Our target was a glutaredoxin domain-containing protein from Planococcus antarcticus.

Target sequence: MKISVYTQTGCGPCKLFKMWLRVEEILYEEKNISENKDYLEEFLAFKAKGVPFTLIEEEGHQTQYVGATSTLKNELRRRKEAKQPKL

Starting nanobody, numbered sequentially along the chain: QVQLVESGGGSVQAGGSLRLSCAASGSTSSIKIMGWFRQAPGKEREGVAALYTSFGIAYYANSVKGRFTVSLDNAKNTVYLQMNSLKPEDTALYYCAAASEYTSDSLNPSTYDYWGQGTQVTVSA

Backbone model:
Amino acid sequence: MKISVYTQTGCGPCKLFKMWLRVEEILYEEKNISENKDYLEEFLAFKAKGVPFTLIEEEGHQTQYVGATSTLKNELRRRKEAKQPKL
Amino acid sequence: QVQLVESGGGSVQAGGSLRLSCAASGSTSSIKIMGWFRQAPGKEREGVAALYTSFGIAYYANSVKGRFTVSLDNAKNTVYLQMNSLKPEDTALYYCAAASEYTSDSLNPSTYDYWGQGTQVTVSA
Repeated sequence: MKISVYTQTGCGPCKLFKMWLRVEEILYEEKNISENKDYLEEFLAFKAKGVPFTLIEEEGHQTQYVGATSTLKNELRRRKEAKQPKL
Repeated sequence: QVQLVESGGGSVQAGGSLRLSCAASGSTSSIKIMGWFRQAPGKEREGVAALYTSFGIAYYANSVKGRFTVSLDNAKNTVYLQMNSLKPEDTALYYCAAASEYTSDSLNPSTYDYWGQGTQVTVSA
């Protein structure tokens, strides 16, 4: 599972979501669109409505989320749990 | 806070050209998107052009593509709208707007935080 989070400089919700991801031990790549033209162009190409904007790539599928919603957080926990070994 | 002042409106015959200016002042470093909007009598305000200021990426409404060009002079904190091949249907009150948050929905007026007073453009047949 690959997680990309598009952010902008000075984004409070982005900061809170990154802290949540670290606490949950969920690996992600931050793509700050204020600092990189390619990241801004990716954000625009996805027609993202705002930041934080999250892409989840898993097993050839891509899912997109706008904002750090409870729906996104629940889905990330579910995917994290599904990848843990079972005995 | 950001203040925006438009200028350069006027009357012109169809096929003519005008250049609008929007001077920005105040907390201009927070601006991520500069937009041009227009409103004809009895119609809703509509997006015309938008410029993502950090990298100069521009978007245009389909009705103005190839005729209008948005540009930025960073030294003057001024955005321009060059309007060529003007048509009577371009007649409207033109507004400059600024947003502090990125969105791909940059031709939607609800995404903008700051607005100018407007400048009139009248295109006669």

None of these binders was made or tested, so every structure and outcome here is a prediction.

## Trial 1: Position 32

With Lys32 to Ser, in the first binding loop, CDR1, the binder was expected to bind more tightly than the starting design. The lysine had only grazed Gln8, in a loop of the target, whereas the serine made a hydrogen bond to it. A short hydroxyl side chain may have been easier to place against that amide than a long, flexible lysine. We carried Ser32 forward.

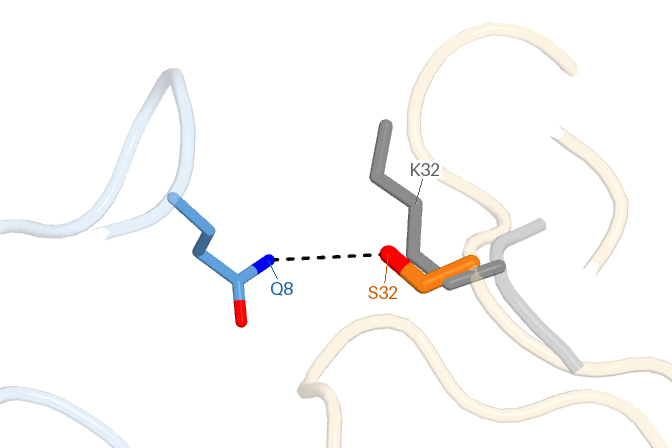
Binder Lys32 to Ser beside target Gln8, with the old side chain in gray, the new one in orange and the target in blue. Throughout, dashed lines are the polar contacts of just the one model drawn; the description keeps to bonds found in a majority of the models.

## Trial 2: Positions 54 and 59

Our calculations indicated that Ser54 to Gln and Tyr59 to Arg, made together in the binder's CDR2, favored complex formation relative to the best design so far. The contacts did not explain why. Gln54 brushed the target's Ser34 just as the serine had, and Arg59 found no lasting partner where the tyrosine had skimmed the target's Leu44. The binder's Ser32 even lost its hydrogen bond. We kept both edits, though neither could be credited separately.

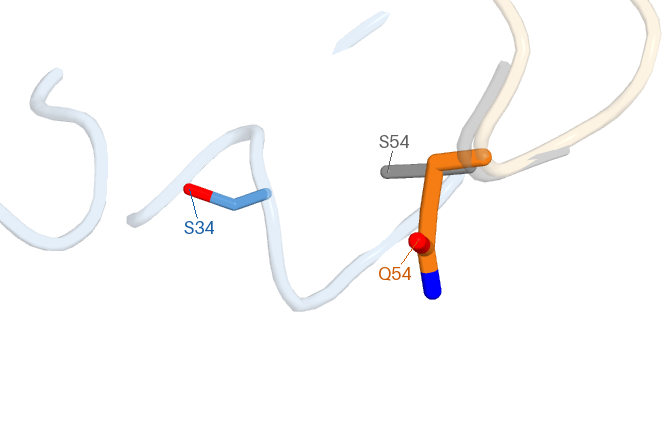
Binder Ser54 to Gln beside target Ser34.

## Trial 3: Positions 55 and 100

According to the prediction, the binder with Phe55 to Asp in CDR2 and Ser100 to Tyr in CDR3 bound far worse than the best design so far. Phe55 had rested against the target's Ser34, Asn36, Lys37 and Leu40. Aspartate retained only Lys37 and brought its negative charge close to the target's Glu41. The binder's Ile57 and Ser104 also lost packing, although its Gln54 gained contacts. Tyr100 preserved the backbone hydrogen bond to the target's Gln8. The missing ring and the charge repulsion were plausible causes, but this trial could not separate the edits.

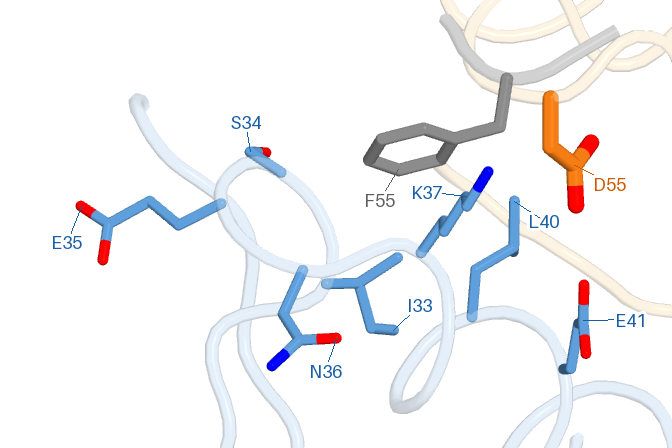
Binder Phe55 to Asp among target Ile33 through Lys37, Leu40 and Glu41.

## Trial 4: Position 32

The Ser32 to Lys variant, which restored the binder's original residue, was predicted to lose affinity against the best design so far. In this background, both side chains made only glancing contact with the target's Gln8, so no lost bond accounted for the difference. The preference nevertheless agreed with the first trial, and serine stayed.

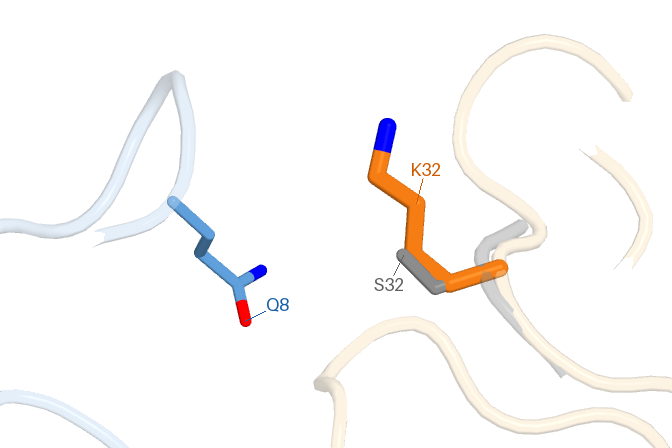
Binder Ser32 to Lys beside target Gln8.

## Trial 5: Position 102

Next came Tyr102 to Glu in the binder's CDR3, which fell far short of the best design so far in predicted binding. The tyrosine had nestled among the target's Gln8, Ile33, Ser34, Leu40 and Phe43, with its backbone hydrogen-bonded to Gln8. The variant could not be placed reliably on the target, so we had no new contacts to inspect. Glutamate was probably a poor match for this largely hydrophobic patch, since burying a charge means stripping away its water.

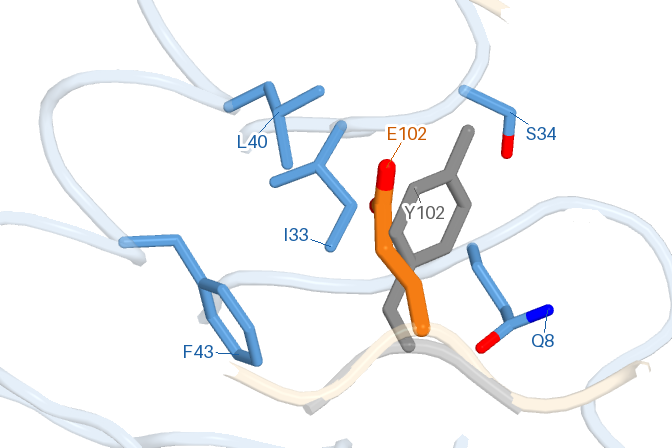
Binder Tyr102 to Glu, overlaid on the earlier design's pose, with target Gln8, Ile33, Ser34, Leu40 and Phe43.

## Trial 6: Positions 55 and 104

With Phe55 to Leu and Ser104 to Pro, the binder was expected to bind much less tightly than the best design so far. Ser104, in CDR3, had lain against the target's Leu44 and Lys47 and hydrogen-bonded to the backbone of its Lys47 and Ala48. Proline has neither a hydroxyl nor a backbone amide hydrogen to offer, while leucine lacks the flat ring that had covered the target's Lys37 and Leu40. Either loss could have mattered, and no dependable model of the complex emerged.

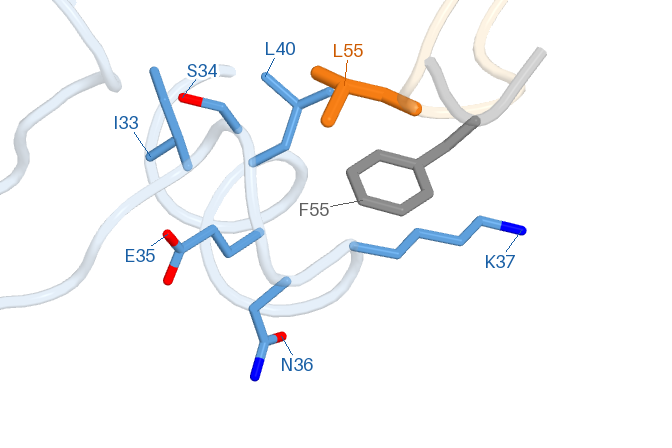
Binder Phe55 to Leu, overlaid on the earlier design's pose, with target Ile33 through Lys37 and Leu40.

## Trial 7: Position 100

Our calculations indicated that Ser100 to Val in the binder was about neutral toward complex formation. Both residues hydrogen-bonded to the target's Gln8 through their backbone, which probably explained why trading a hydroxyl for a branched, nonpolar group mattered so little. The best design so far kept its serine.

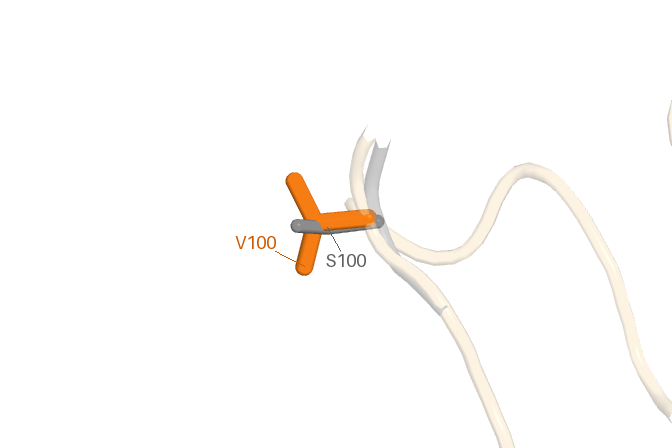
Binder Ser100 to Val, with no target residue near enough to draw.

## Trial 8: Position 55

According to the prediction, the binder carrying Phe55 to Ser bound worse than the best design so far. Serine still touched the target's Lys37 but gave up the ring's contacts with Ser34, Asn36 and Leu40. Here position 55 had changed alone, so we could assign the loss to it. A small side chain apparently could not cover this stretch of the target, and phenylalanine stayed.

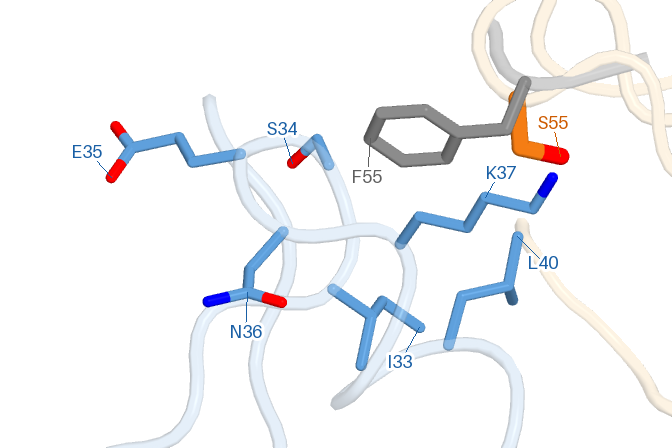
Binder Phe55 to Ser among target Ile33 through Lys37 and Leu40.

## Trial 9: Position 100

The binder's Ser100 to Arg variant was predicted to keep roughly the affinity of the best design so far. Once again, the backbone bond to the target's Gln8 survived. The binder's Ser32 regained its hydrogen bond to that glutamine, and its Phe55 reached the target's Glu35, without a clear net benefit. Even a long, charged side chain seemed tolerable here, but we did not carry it forward.

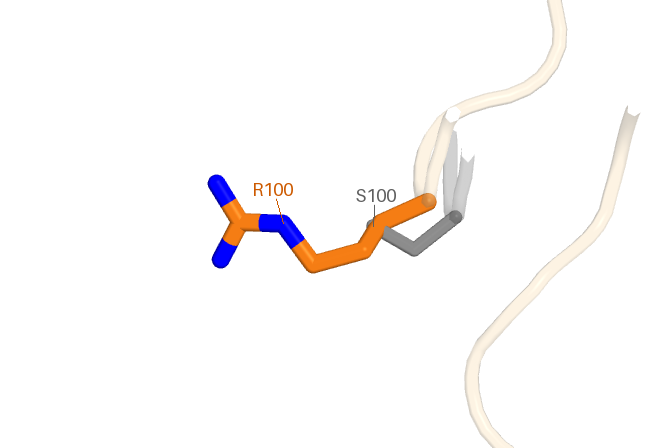
Binder Ser100 to Arg, with no target residue close enough to show.

## Trial 10: Positions 54 and 104

The next pair of binder edits, Gln54 to Thr and Ser104 to Gln, left predicted binding far below that of the best design so far. The variant had no reliable bound arrangement. Gln54 had only brushed the target's Ser34, whereas Ser104 had fitted closely against the target's backbone at Lys47 and Ala48. Glutamine can form hydrogen bonds too, but it may have been too long for that spot. With both positions changed, this remained an inference.

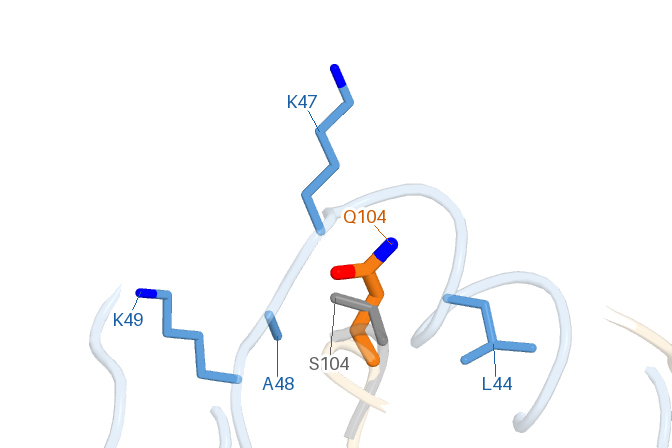
Binder Ser104 to Gln beside target Leu44, Lys47, Ala48 and Lys49.

## Trial 11: Position 55

With Phe55 to Tyr, the binder was expected to bind more tightly than the best design so far. The ring still lay against the target's Asn36, Lys37 and Leu40, and the added hydroxyl came within hydrogen-bonding reach of the target's backbone at Ile33, Asn36 and Lys37. Tyrosine seemed to suit a surface where nonpolar side-chain atoms bordered available backbone groups.

Other binder residues adjusted too. Ser32 bonded to the target's Gln8, Gln54 bonded to the backbone of the target's Ser34, and Tyr52 reached the target's Leu40, while Ile57 let go of the target's Leu44. We carried Tyr55 forward.

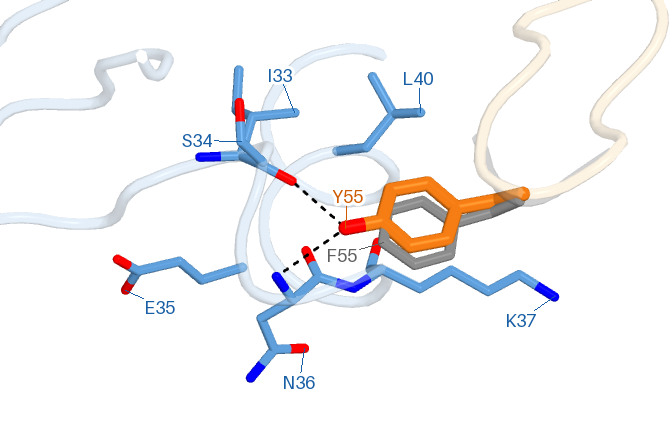
Binder Phe55 to Tyr among target Ile33 through Lys37 and Leu40.

## Trial 12: Positions 54 and 57

Our calculations indicated that Gln54 to Thr with Ile57 to Lys, both in the binder's CDR2, disfavored complex formation relative to the best design so far. Threonine lost the glutamine's hold on the target's Ser34, although the binder's Tyr55 picked up a bond to that backbone. Lys57 exchanged the isoleucine's packing against the target's Lys37 and Leu40 for contact with Glu41 and Leu44, including a salt bridge to Glu41. Surface salt bridges compete with water, and this one apparently did not repay the combined losses. We kept neither edit.

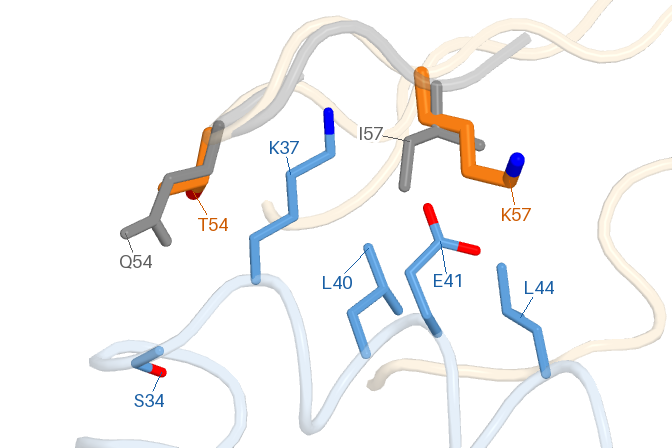
Binder Ile57 to Lys and Gln54 to Thr with target Ser34, Lys37, Leu40, Glu41 and Leu44.

## Trial 13: Position 105

According to the prediction, the binder with Asp105 to Arg in CDR3 bound far worse than the best design so far. Asp105 had been only lightly in touch with the target's Lys49, though they had formed a salt bridge in the starting design. Reversing the charge may have introduced repulsion, or the larger side chain may have disturbed the loop. The variant's placement was too uncertain to tell us which.

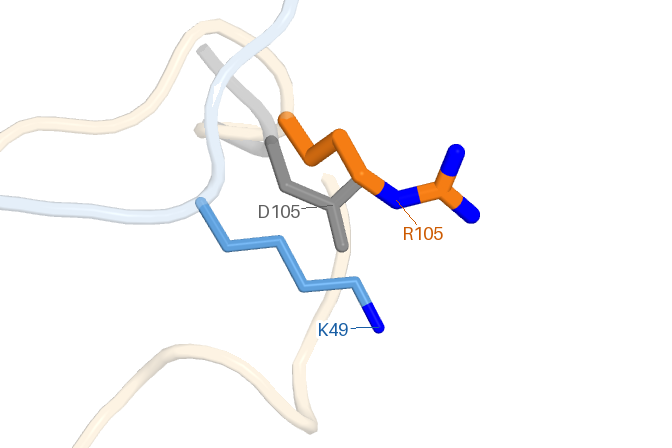
Binder Asp105 to Arg beside target Lys49.

## Trial 14: Position 32

The Ser32 to Lys variant, now in a binder carrying Tyr55, was predicted to lose affinity against the best design so far. The serine's hydrogen bond to the target's Gln8 gave way to faint contacts with Gln8 and Ser34 of the target. Serine had thus been favored over lysine in every background examined, and it stayed.

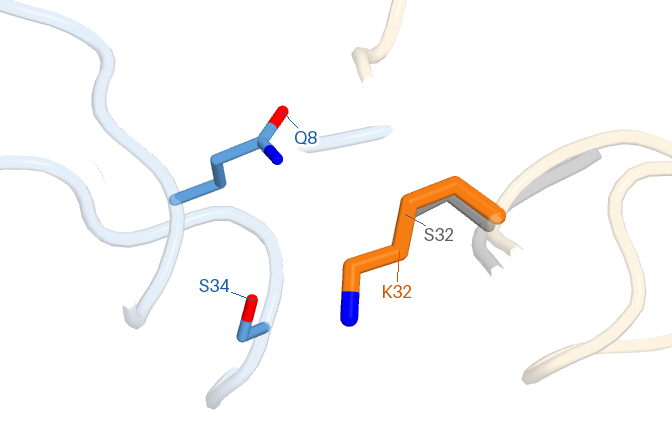
Binder Ser32 to Lys beside target Gln8 and Ser34.

## Trial 15: Position 54

Then came Gln54 to Arg in the binder, which roughly matched the best design so far in predicted binding. Like glutamine, arginine leaned on the target's Ser34 and hydrogen-bonded to its backbone. Both have long side chains ending in hydrogen-bond donors, so reach may have counted for more than charge. We stayed with glutamine.

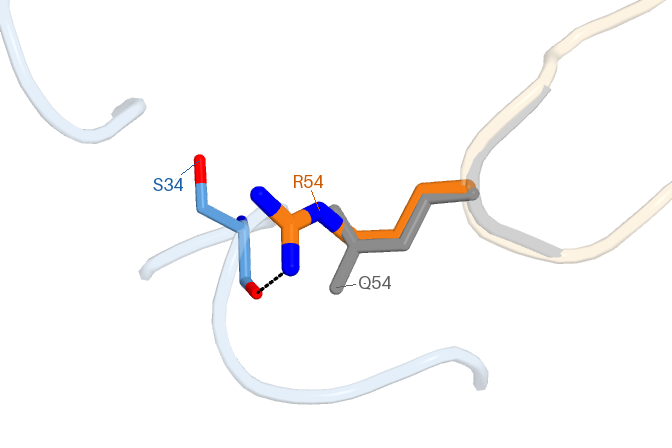
Binder Gln54 to Arg beside target Ser34.

## Trial 16: Positions 103 and 111

With Thr103 to Ser and Thr111 to Ser, both in CDR3, the binder was expected to bind less tightly than the best design so far. The contacts offered little explanation. Ser103 preserved the hydrogen bond to the backbone of the target's Lys49 and added packing there, while position 111 had no stable partner in either design. The binder's Glu101 gained contact with the target's Val51, and its Gln54 lost packing against the target's Ser34. Perhaps the branching of one or both threonines helped shape the loop. Both stayed.

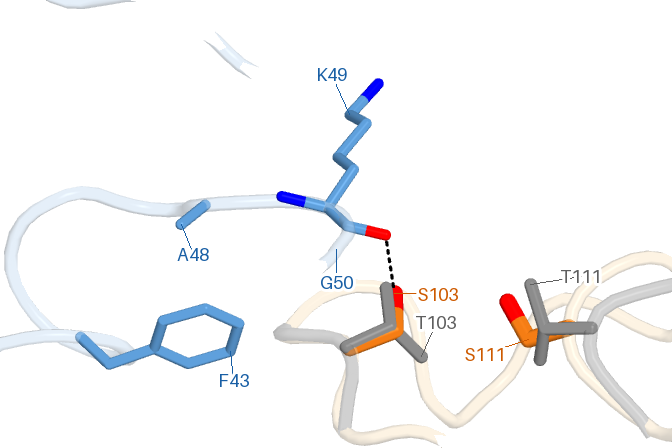
Binder Thr103 to Ser and Thr111 to Ser with target Phe43, Ala48, Lys49 and Gly50.

## Trial 17: Positions 52 and 102

Our calculations indicated that Tyr52 to Val in the binder's CDR2, together with Tyr102 to Phe, strongly disfavored complex formation relative to the best design so far. Tyr52 had covered Leu40 and Leu44 on a target helix, and Tyr102 had sat against the target's Gln8, Ile33, Leu40 and Phe43. Valine removed a whole ring and phenylalanine only a hydroxyl, but with paired edits and no trustworthy complex, we could not divide the blame.

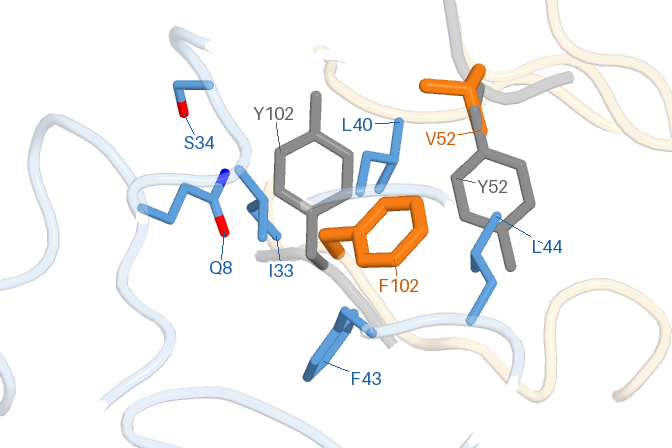
Binder Tyr102 to Phe and Tyr52 to Val with target Gln8, Ile33, Ser34, Leu40, Phe43 and Leu44.

## Trial 18: Position 52

According to the prediction, the binder with Tyr52 to Leu alone bound far worse than the best design so far. Leucine might seem a natural partner for the target's Leu40 and Leu44, yet this variant could not be positioned with confidence. Hydrophobicity alone was apparently insufficient, and the tyrosine's reach or flat shape probably mattered. Losing Tyr52 could therefore have explained the previous trial, leaving the effect of Phe102 unknown.

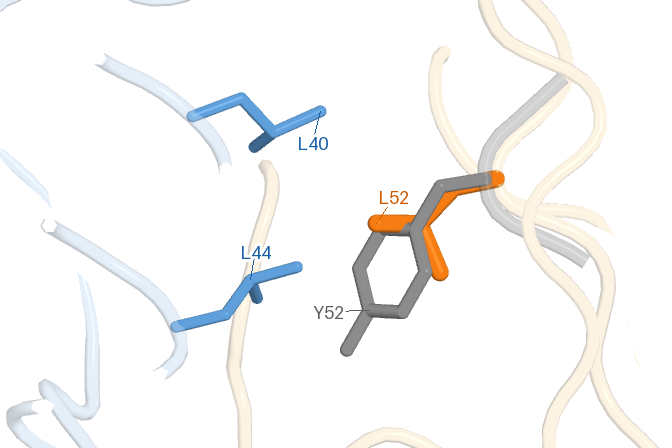
Binder Tyr52 to Leu beside target Leu40 and Leu44.

## Trial 19: Position 102

The binder's Tyr102 to Asn variant was predicted to lose a great deal of affinity against the best design so far, and it yielded no convincing bound structure. Asparagine is uncharged, so charge alone was unlikely to explain the earlier result with glutamate. Both edits replaced a large ring with a smaller polar group, probably leaving the target's Ile33, Leu40 and Phe43 poorly covered.

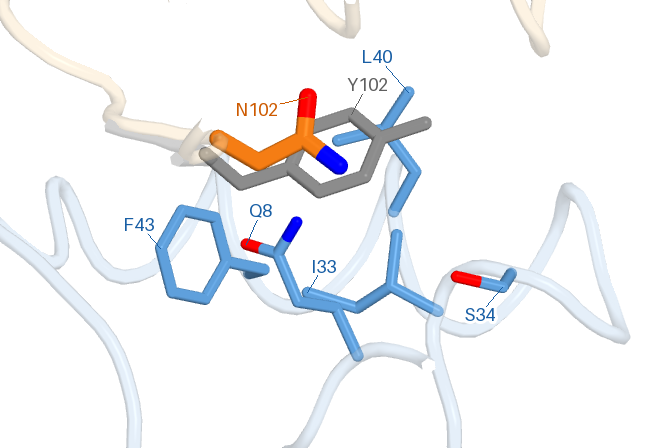
Binder Tyr102 to Asn, overlaid on the earlier design's pose, with target Gln8, Ile33, Ser34, Leu40 and Phe43.

## What the predictions favored

The best design overall came from trial 11. It carried Lys32 to Ser, Ser54 to Gln, Phe55 to Tyr and Tyr59 to Arg, and its predicted binding was far better than that of the starting nanobody.

Final sequence: QVQLVESGGGSVQAGGSLRLSCAASGSTSSISIMGWFRQAPGKEREGVAALYTQYGIARYANSVKGRFTVSLDNAKNTVYLQMNSLKPEDTALYYCAAASEYTSDSLNPSTYDYWGQGTQVTVSA

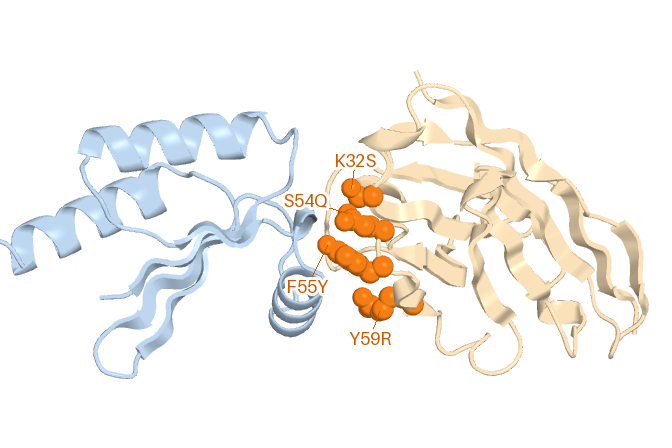
The whole final complex, with the target in pale blue, the binder in pale orange and the side chains that differ from the start as orange spheres.

So what did this target want from a binder? Above all, the predictions favored aromatic rings at binder positions 52, 55 and 102, gathered around the target's Leu40 and its neighbors. Tyrosine was the best residue tried at each, and at 55 its hydroxyl added bonds to the target's backbone. The binder's Ile57 extended that packing, though it was never edited alone.

Around this core, the favored binder made closely fitted polar contacts. A small Ser32 met the target's Gln8, a long donor at 54, either glutamine or arginine, reached the target's Ser34, and Thr103 and Ser104 held the target's backbone from Lys47 to Lys49. The evidence for those last two came only from paired edits. Binder position 100, which bonded through its own backbone, accepted valine or arginine.

The predictions argued against replacing the core rings with smaller side chains, whether polar or hydrophobic, and against lysine at binder position 32 or arginine at 105. More tentatively, they also discouraged a negative charge at binder position 55, near the target's Glu41, and proline or a longer side chain in place of the binder's Ser104.